A binder for this site had to cover exposed aromatic rings while accommodating the charged side chains among them. The target, a CHC2 zinc finger domain-containing protein from Bacteroidales, presented Trp34, Tyr57 and Phe59 on a surface of strands and loops that also carried Arg27, Glu32, Arg43, Arg48 and Lys53.

Target sequence: MERTEIDAMRHIPLADFLARLGHEPVRRSGNELWYRAPYRNERTPSFRVNVAKQLWYDFGTGKGGDIFTLAGEFIGSNDFMEQVKFIAETANMPMPVPEVSKPTFLPKPSEPAFEGVEA

Starting nanobody: QVQLQESGGGLVQPGGSLRLSCAASGRLSDNHVTSWFRQAPGKEREFVAVADFSAGLAFYADSVQGRFTVSRDDAKNTVYLQMNSLKPEDTAVYYCAIVDFDEGFNRSTYWGQGTQVTVSA

Predicted starting complex, target first:
């Protein structure tokens, strides 16, 4: 694998990578995509991708990172070259047809006082 | 440095209701996300709910869907978990967690110490 190919992997959108692996978001809100965690058995959408930063976070486990660490979760490995190989193999897969899911939404909160007064 | 304090737990009969509170004692960004977990004796911690209040989104575990609701009171800097139609299997210590993100997308995670909920006749 050439270095320029690896550097190009940093620009693969996380949502495209996940779609090729059969995972579609259950909800979009601005720059955030919510998923059922794609690498563990969780039915609740507790996994989030920020499309502007191309970072993910799993609120169920406290893990997060980029495309390489996400590949690591799929294959159970922190070996960078194994992660690279998985990403390359995934990039050769066809993009599957999206399947629509409906998440549960909060009622809109009553008028909040701004400045971290949530929680 | 943010500290979280859960309260509102207790003993309740099946079919009853409780409201748990998670009060934050510090500054949080507008981007923070609240999660609720629970752990029964001898069992692994279970994910209950996640809420992104700035986006108006919440998601619930199947076991609590339709019975539990998250909400917040911005003036009190407090998040709530309203638990209705409680069942004995809801018996657990309940924890709130907040993940706060800065502008560089660095994260800080805060945990409460837990509050006991017991559902029995």
């Amino acid at each position: 694998m050439e270095r320029t190919e690896i550097d190009a992997m940093r620009h693969i959108p996380l949502a495209d990578f996940l779609a090729r692996l059969g995972h579609e978001p259950v909800r979009r809100s601005g720059n955030e995509l919510w998923y059922r965690a794609p690498y563990r058995n969780e039915r609740t959408p507790s996994f989030r991708v920020n499309v502007a930063k191309q970072l993910w976070y799993d609120f169920g486990t406290g893990k997060g990172g980029d495309i390489f660490t996400l590949a690591g979760e799929f294959i159970g490995s922190n070996d960078f070259m194994e992660q690279v190989k998985f990403i390359a193999e995934t990039a050769n897969m066809p993009m599957p047809v999206p399947e629509v899911s409906k998440p549960t939404f909060l009622p809109k909160p009553s008028e909040p006082a701004f400045e971290g007064v949530e929680a | 440095q943010v500290q979280l304090q859960e309260s509102g737990g207790g003993l309740v009969q099946p079919g009853g209701s409780l409201r748990l509170s998670c009060a934050a004692s510090g500054r949080l960004s507008d981007n923070h996300v609240t999660s609720w977990f629970r752990q029964a004796p001898g069992k692994e911690r279970e994910f209950v709910a996640v809420a992104d209040f700035s986006a108006g989104l919440a998601f619930y575990a199947d076991s609590v869907q339709g019975r539990f609701t998250v909400s917040r009171d911005d003036a009190k800097n407090t998040v709530y978990l309203q638990m209705n139609s409680l069942k004995p299997e809801d018996t657990a210590v309940y924890y709130c967690a907040i993940v706060d993100f800065d502008e560089g997308f660095n994260r800080s995670t805060y945990w409460g110490q837990g509050t006991q909920v017991t559902v029995s006749a």

All structures and binding effects here were a computer model's estimates, and none was measured. Numbering runs sequentially along each chain and follows no antibody scheme.

In the starting complex, the binder's CDR2 loop covered target Arg27 and Trp34, while CDR3 lay over target Tyr57, Phe59 and Leu55. Each round mutated the parent sequence, meaning the best design up to that point.

## Round 1

F53E+L57R was predicted to hurt binding severely. In CDR2, Phe53 had no steady partner, whereas Leu57 rested against target Arg27 and Trp34. The variant could not be placed reliably on the target. An arginine next to target Arg27 might have been repelled, but the glutamate could also have contributed. The starting design remained the parent.

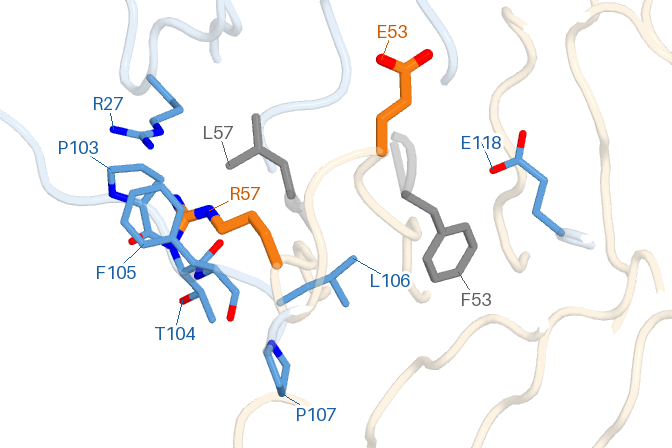
F53E+L57R on the earlier pose near target Arg27 and Phe105, with old side chains gray, new ones orange and target residues blue. In every panel, a dashed line is a polar contact in that particular model; the description keeps to bonds found in a majority of the models.

## Round 2

When S54R+F105W was introduced, the complex was predicted to be tighter. Position 54 in CDR2 had no steady contact before or after. In CDR3, Phe105 had touched target Asn50, Lys53 and Leu55; as the pose shifted, tryptophan kept these and reached Trp56 and Tyr57. Its larger ring plausibly covered more of the strand surface, although the two mutations were not separated. Both entered the parent sequence.

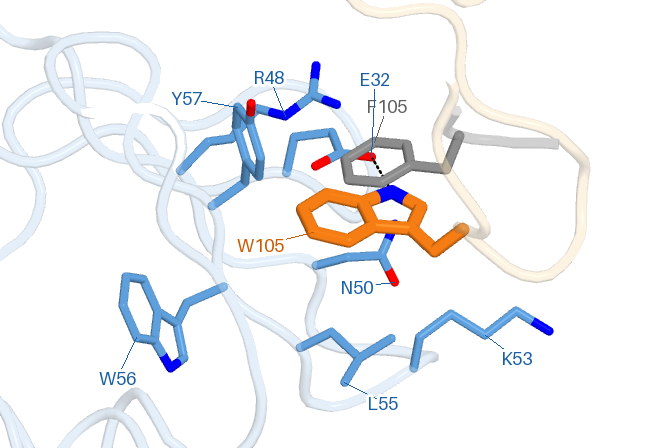
F105W among target Asn50, Lys53, Leu55, Trp56 and Tyr57.

## Round 3

With V33R+L57I in place, predicted binding was far weaker than for the parent sequence. Val33 in CDR1 had lain against target Phe59, and binder Leu57 against target Arg27. No dependable binding pose emerged. Replacing a compact hydrophobic group with a long, charged one may have spoiled the fit at the ring, though isoleucine's different branching could also have mattered. Neither mutation was kept.

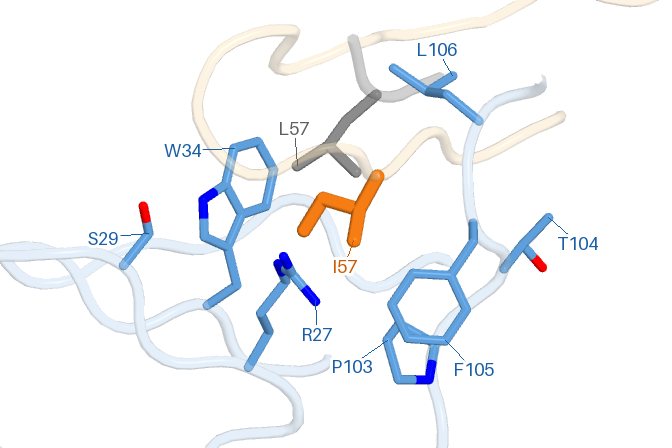
L57I near target Arg27, Ser29 and Trp34.

## Round 4

V50A+G56L, both in CDR2, was a probable large impairment in the model. Alanine lost the contact that Val50 had made with target Trp34, while Leu56 reached target Phe114 where glycine had only grazed Glu111 and Pro112. The binder shifted: its framework Phe47 left target Thr44 and Ser46 for Phe59, and its own Phe59 left target Arg27. New contacts from binder Asn31 to target Arg48 and binder Asp52 to target Trp34 apparently did not compensate. The parent stood.

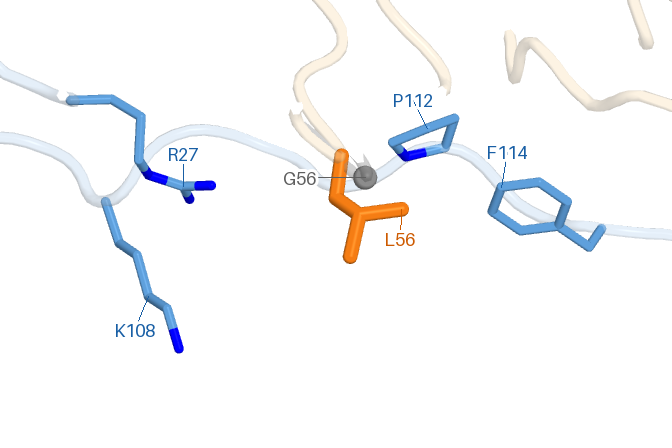
G56L near target Lys108, Pro112 and Phe114.

## Round 5

A58T+W105F was predicted to hurt binding. Threonine in CDR2 lost the contact of Ala58 with target Pro112, and restoring Phe105 gave up target Trp56 and Tyr57. In the shifted pose, binder Leu57 regained target Trp34 and the backbone of binder Tyr60 hydrogen-bonded to target Thr44. Either lost patch of packing could have outweighed these gains. The parent was retained.

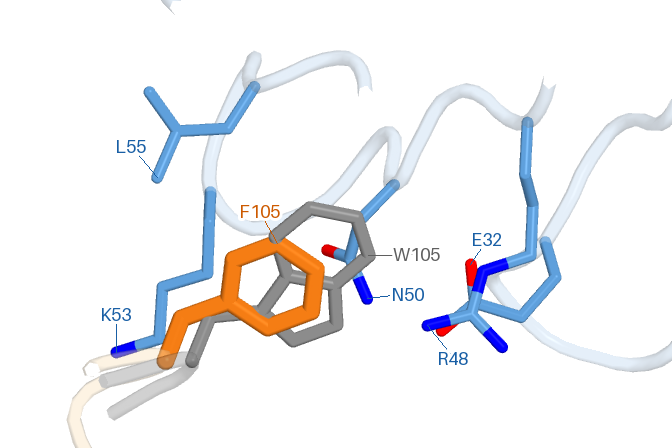
W105F near target Asn50, Lys53 and Leu55, with the old binder laid onto the new pose.

## Round 6

When F53L+W105F was introduced, the modelled complex was about as tight as the parent's. Leucine lost the contact that Phe53 had by then made with target Pro112. The pose shifted, and Phe105 again fell short of target Trp56 and Tyr57. The contacts did not explain why these losses were tolerated, and the result cautioned against treating Trp105 as indispensable. The parent was unchanged.

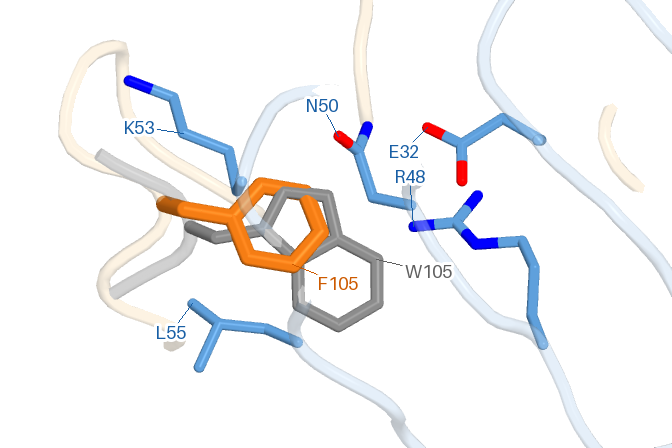
W105F beside target Arg48, Asn50, Lys53 and Leu55, with the old binder overlaid on the new pose.

## Round 7

With G56K+F59D in place, computed binding fell far below the parent's. Gly56 had only brushed the target, but binder Phe59, also in CDR2, had nestled among target Arg27, Trp34, Pro45 and Leu106. The model found no convincing arrangement for the variant. Aspartate offered little to replace a broad nonpolar ring, a likely cost, though losing the flexible glycine may also have mattered. Both mutations were discarded.

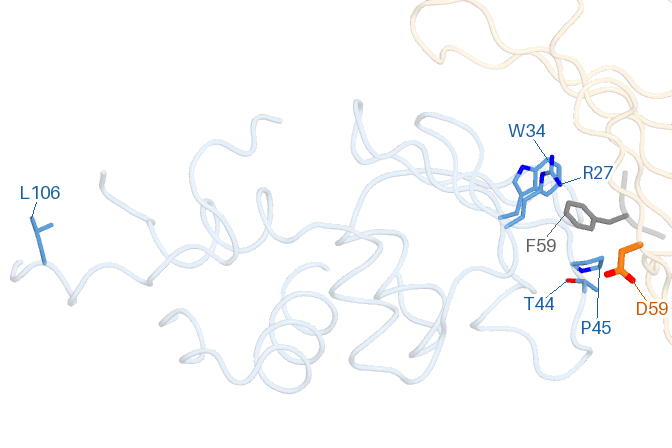
F59D near target Arg27, Trp34, Pro45 and Leu106.

## Round 8

F53W+G104D was a probable improvement in predicted binding. Trp53 preserved the contact with target Pro112. In CDR3, Gly104 had scarcely reached target Lys53, whereas aspartate formed a salt bridge with it. Binder Asp52 also came against target Trp34. Pairing the lysine with an opposite charge was a plausible source of the gain, but the larger ring could have shared the credit. This variant became the parent sequence.

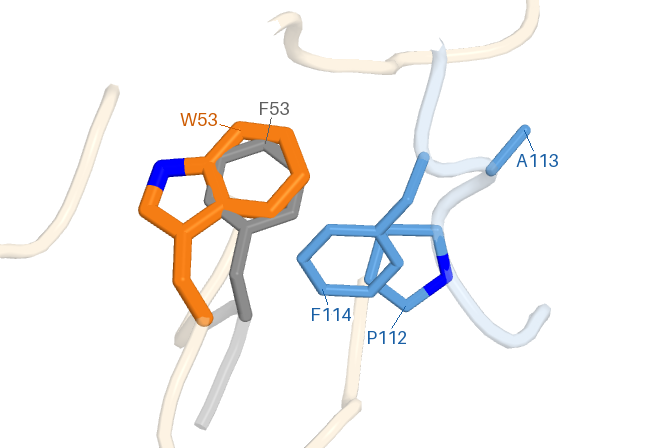
F53W beside target Pro112, Ala113 and Phe114.

## Round 9

D52L+E103Q was predicted to damage binding heavily, leaving no trustworthy pose. Asp52 had lain against target Trp34 while forming a salt bridge with target Arg48; Glu103 in CDR3 had only skimmed target Lys53. Both mutations removed negative charge near basic residues. Leucine's inability to pair with the arginine seemed the likelier problem, and the parent stayed.

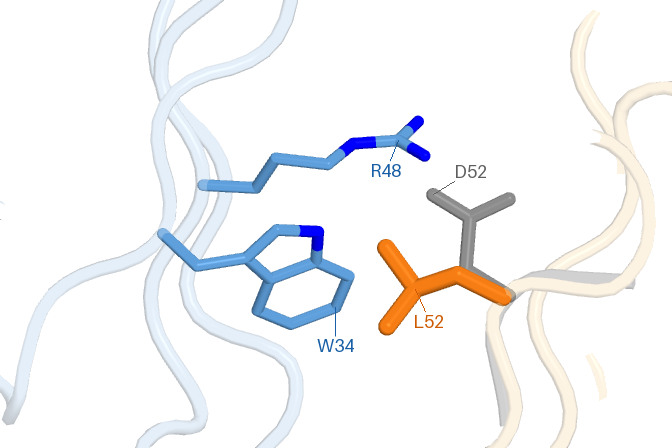
D52L on the earlier pose, beside target Trp34 and Arg48.

## Round 10

When F59T+R107F was introduced, the predicted complex was much weaker. Thr59 touched target Thr44 and Pro45 and hydrogen-bonded to the latter's backbone, but lost the ring's contacts with target Arg27, Trp34 and Pro109. Phe107 in CDR3 met target Tyr57, as arginine had. The pose moved, bringing binder Leu57 to target Trp34 and binder Phe101 to target Arg48, while binder Phe47 left target Thr44. A hydrogen bond was probably poor compensation for the aromatic packing. Neither mutation was carried forward.

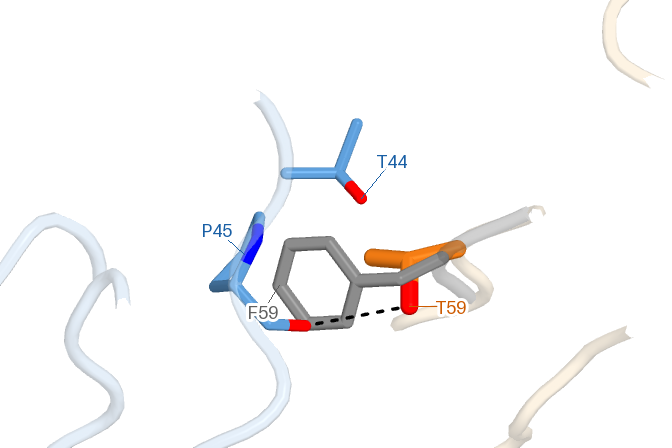
F59T near target Thr44 and Pro45, with the old binder laid onto the new pose.

## Round 11

With S35G+D104V in place, binding was expected to be far weaker than the parent's. Ser35 in CDR1 had made only glancing contact with target Phe59, while Asp104 had paired with target Lys53. The variant had no well-defined pose. Valine could not supply that salt bridge, and glycine may have loosened the binder's own structure. The parent was kept.

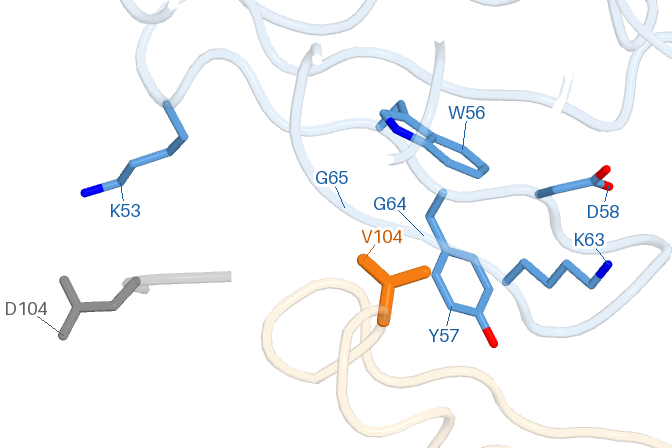
D104V on the earlier pose, near target Lys53, Trp56 and Tyr57.

## Round 12

D52E+F59V was a probable severe impairment, with no reliable complex predicted. Glutamate kept the charge that had paired with target Arg48 but lengthened the side chain beside target Trp34. Valine remained hydrophobic but was much smaller than the ring that had spanned target Arg27, Trp34 and Pro45. Preserving chemical class was apparently insufficient at one or both positions. The parent stood.

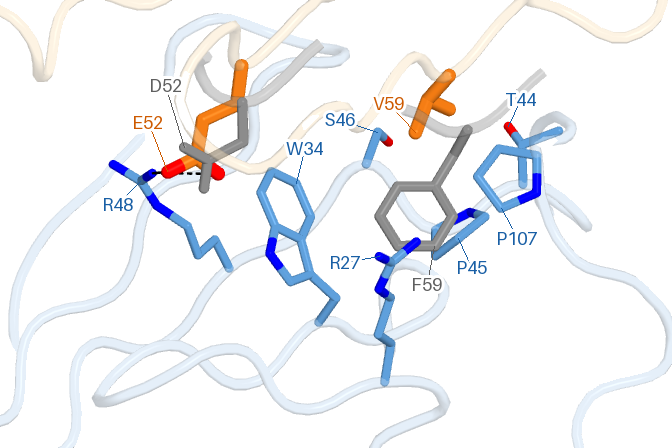
D52E+F59V near target Arg27, Trp34, Pro45 and Arg48.

## Round 13

D30S+R107P was predicted to help binding. Position 30 in CDR1 had no steady partner in either form, and Pro107 retained the contact with target Tyr57. The gains appeared elsewhere: binder Asn31 hydrogen-bonded to target Arg48, and binder Arg54 formed a salt bridge with target Glu32. Proline may have stiffened CDR3, or serine may have let CDR1 settle differently. Both joined the parent sequence.

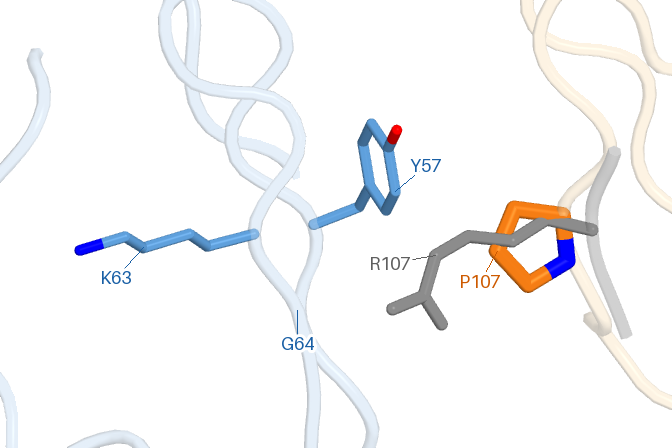
R107P near target Tyr57, Lys63 and Gly64.

## Round 14

When S35K+F101W was introduced, the modelled complex was much weaker. Lys35 lay against target Phe59 and hydrogen-bonded to its backbone, where serine had hardly touched. Trp101 added target Arg48 to the Tyr57 and Phe59 contacts of phenylalanine, and the backbone of binder Ala55 bonded to target Ser29. However, binder Asn31, Phe37 and Phe47 lost target Arg48, Gly60 and Ser46, respectively. The bulkier residues may have pried neighboring contacts apart. The parent was retained.

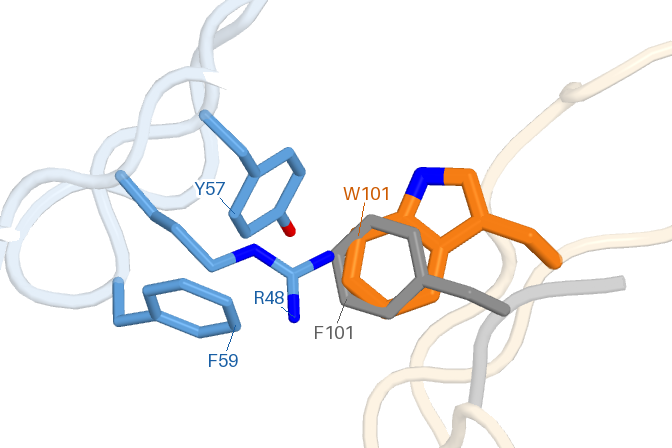
F101W among target Arg48, Tyr57 and Phe59.

## Round 15

With D52S+F101Y in place, predicted binding was far below the parent's, and the pose was unresolved. Serine removed a like-charge encounter with target Glu32, but also the carboxylate that had engaged target Arg48 and hydrogen-bonded to Trp34. Tyrosine added a hydroxyl to the ring lying against target Tyr57 and Phe59. Together with the leucine and glutamate variants, this suggested a need for a short acid at position 52, although none of them isolated it. The parent stayed.

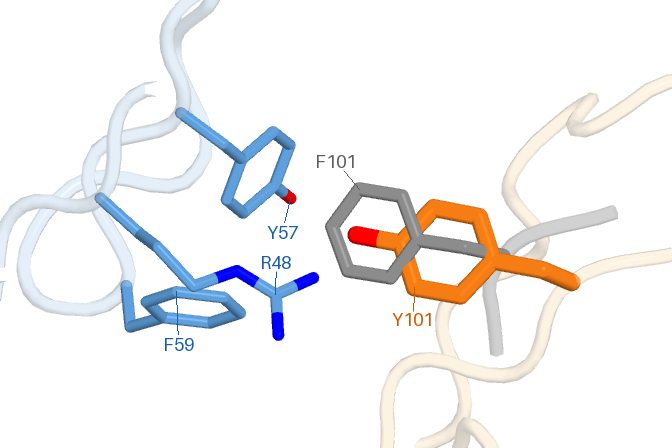
F101Y on the earlier pose, near target Arg48, Tyr57 and Phe59.

## Round 16

N31D+D104E was a probable wash for predicted binding. Asp31 turned a hydrogen bond with target Arg48 into a salt bridge, but put negative charge near target Glu32, so attraction and repulsion may have cancelled. Glu104 kept the salt bridge with target Lys53, suggesting that either acid could reach this flexible lysine. The parent was unchanged.

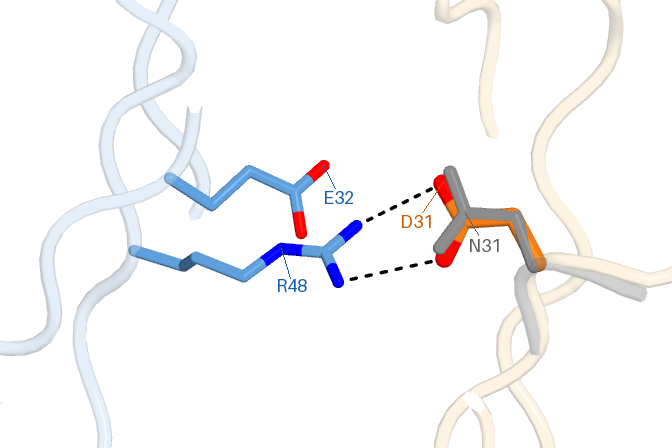
N31D beside target Glu32 and Arg48.

## Round 17

V99Y+W105Y, both in CDR3, was predicted to hurt binding. Tyr99 kept valine's contacts with target Tyr57 and Phe59 and added a hydrogen bond to the latter's backbone. Tyr105 retained tryptophan's hydrogen bond to target Glu32 and added one to Arg48, but lost target Val49 and Tyr57. The Asn31 bond to target Arg48 and the Arg54 bridge to target Glu32 also disappeared, though binder Asp52 no longer crowded that glutamate. The new bonds apparently did not repay the losses, and neither mutation was kept.

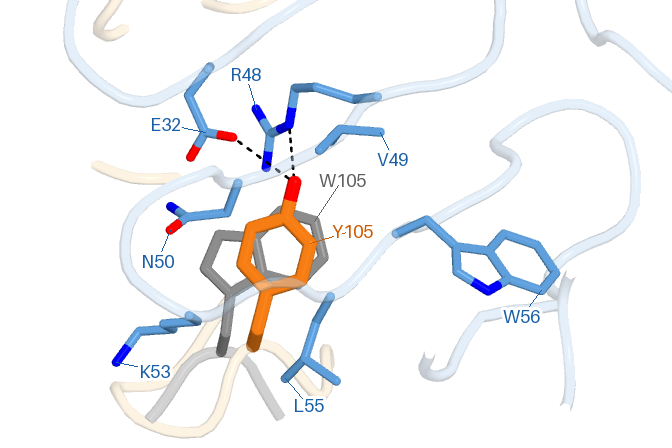
W105Y near target Glu32, Arg48, Val49 and Leu55, with the old binder laid onto the new pose.

## What the predictions favored

The best design came from round 13 and carried D30S+F53W+S54R+F105W+G104D+R107P. It was predicted to bind far better than the start, with a confidently modelled interface.

Final nanobody: QVQLQESGGGLVQPGGSLRLSCAASGRLSSNHVTSWFRQAPGKEREFVAVADWRAGLAFYADSVQGRFTVSRDDAKNTVYLQMNSLKPEDTAVYYCAIVDFDEDWNPSTYWGQGTQVTVSA

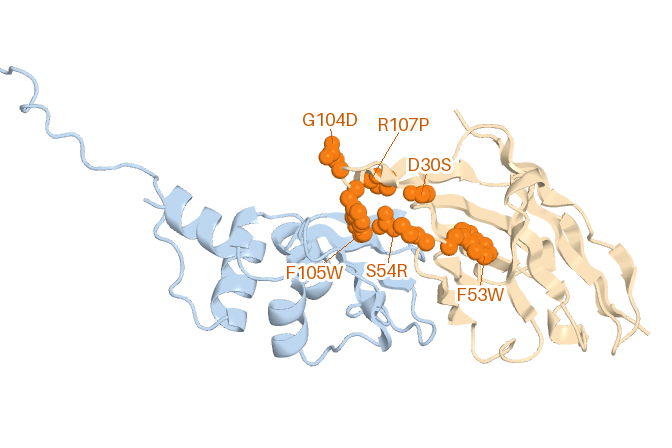
The final complex, with the target pale blue, the binder pale orange and side chains that differ from the start as orange spheres.

Because mutations came in pairs, preferences at single positions remained inferences. The predictions favored nonpolar cover for the target's rings: binder Val33, Val99, Phe101 and Pro107 around target Tyr57 and Phe59, and binder Val50 and Phe59 at target Trp34. Framework Phe37 and Phe47 met target Gly60. Trp105 spread widely across the strands, although phenylalanine was tolerated there in one pairing.

The favored polar groups were a short acid at binder position 52 and a hydrogen-bonding Asn31 for target Arg48, either acid at 104 for target Lys53, Arg54 for target Glu32, and Asp62 for target Arg43.

The predictions argued against shrinking binder Phe59 or Val50, replacing Asp52 or Leu57, and removing the acid at 104. Variants with larger residues at binder positions 33, 35, 56, 99 or 101 also fared worse, even when they made new contacts. The model favored additions that left the existing packing and charge pairs intact.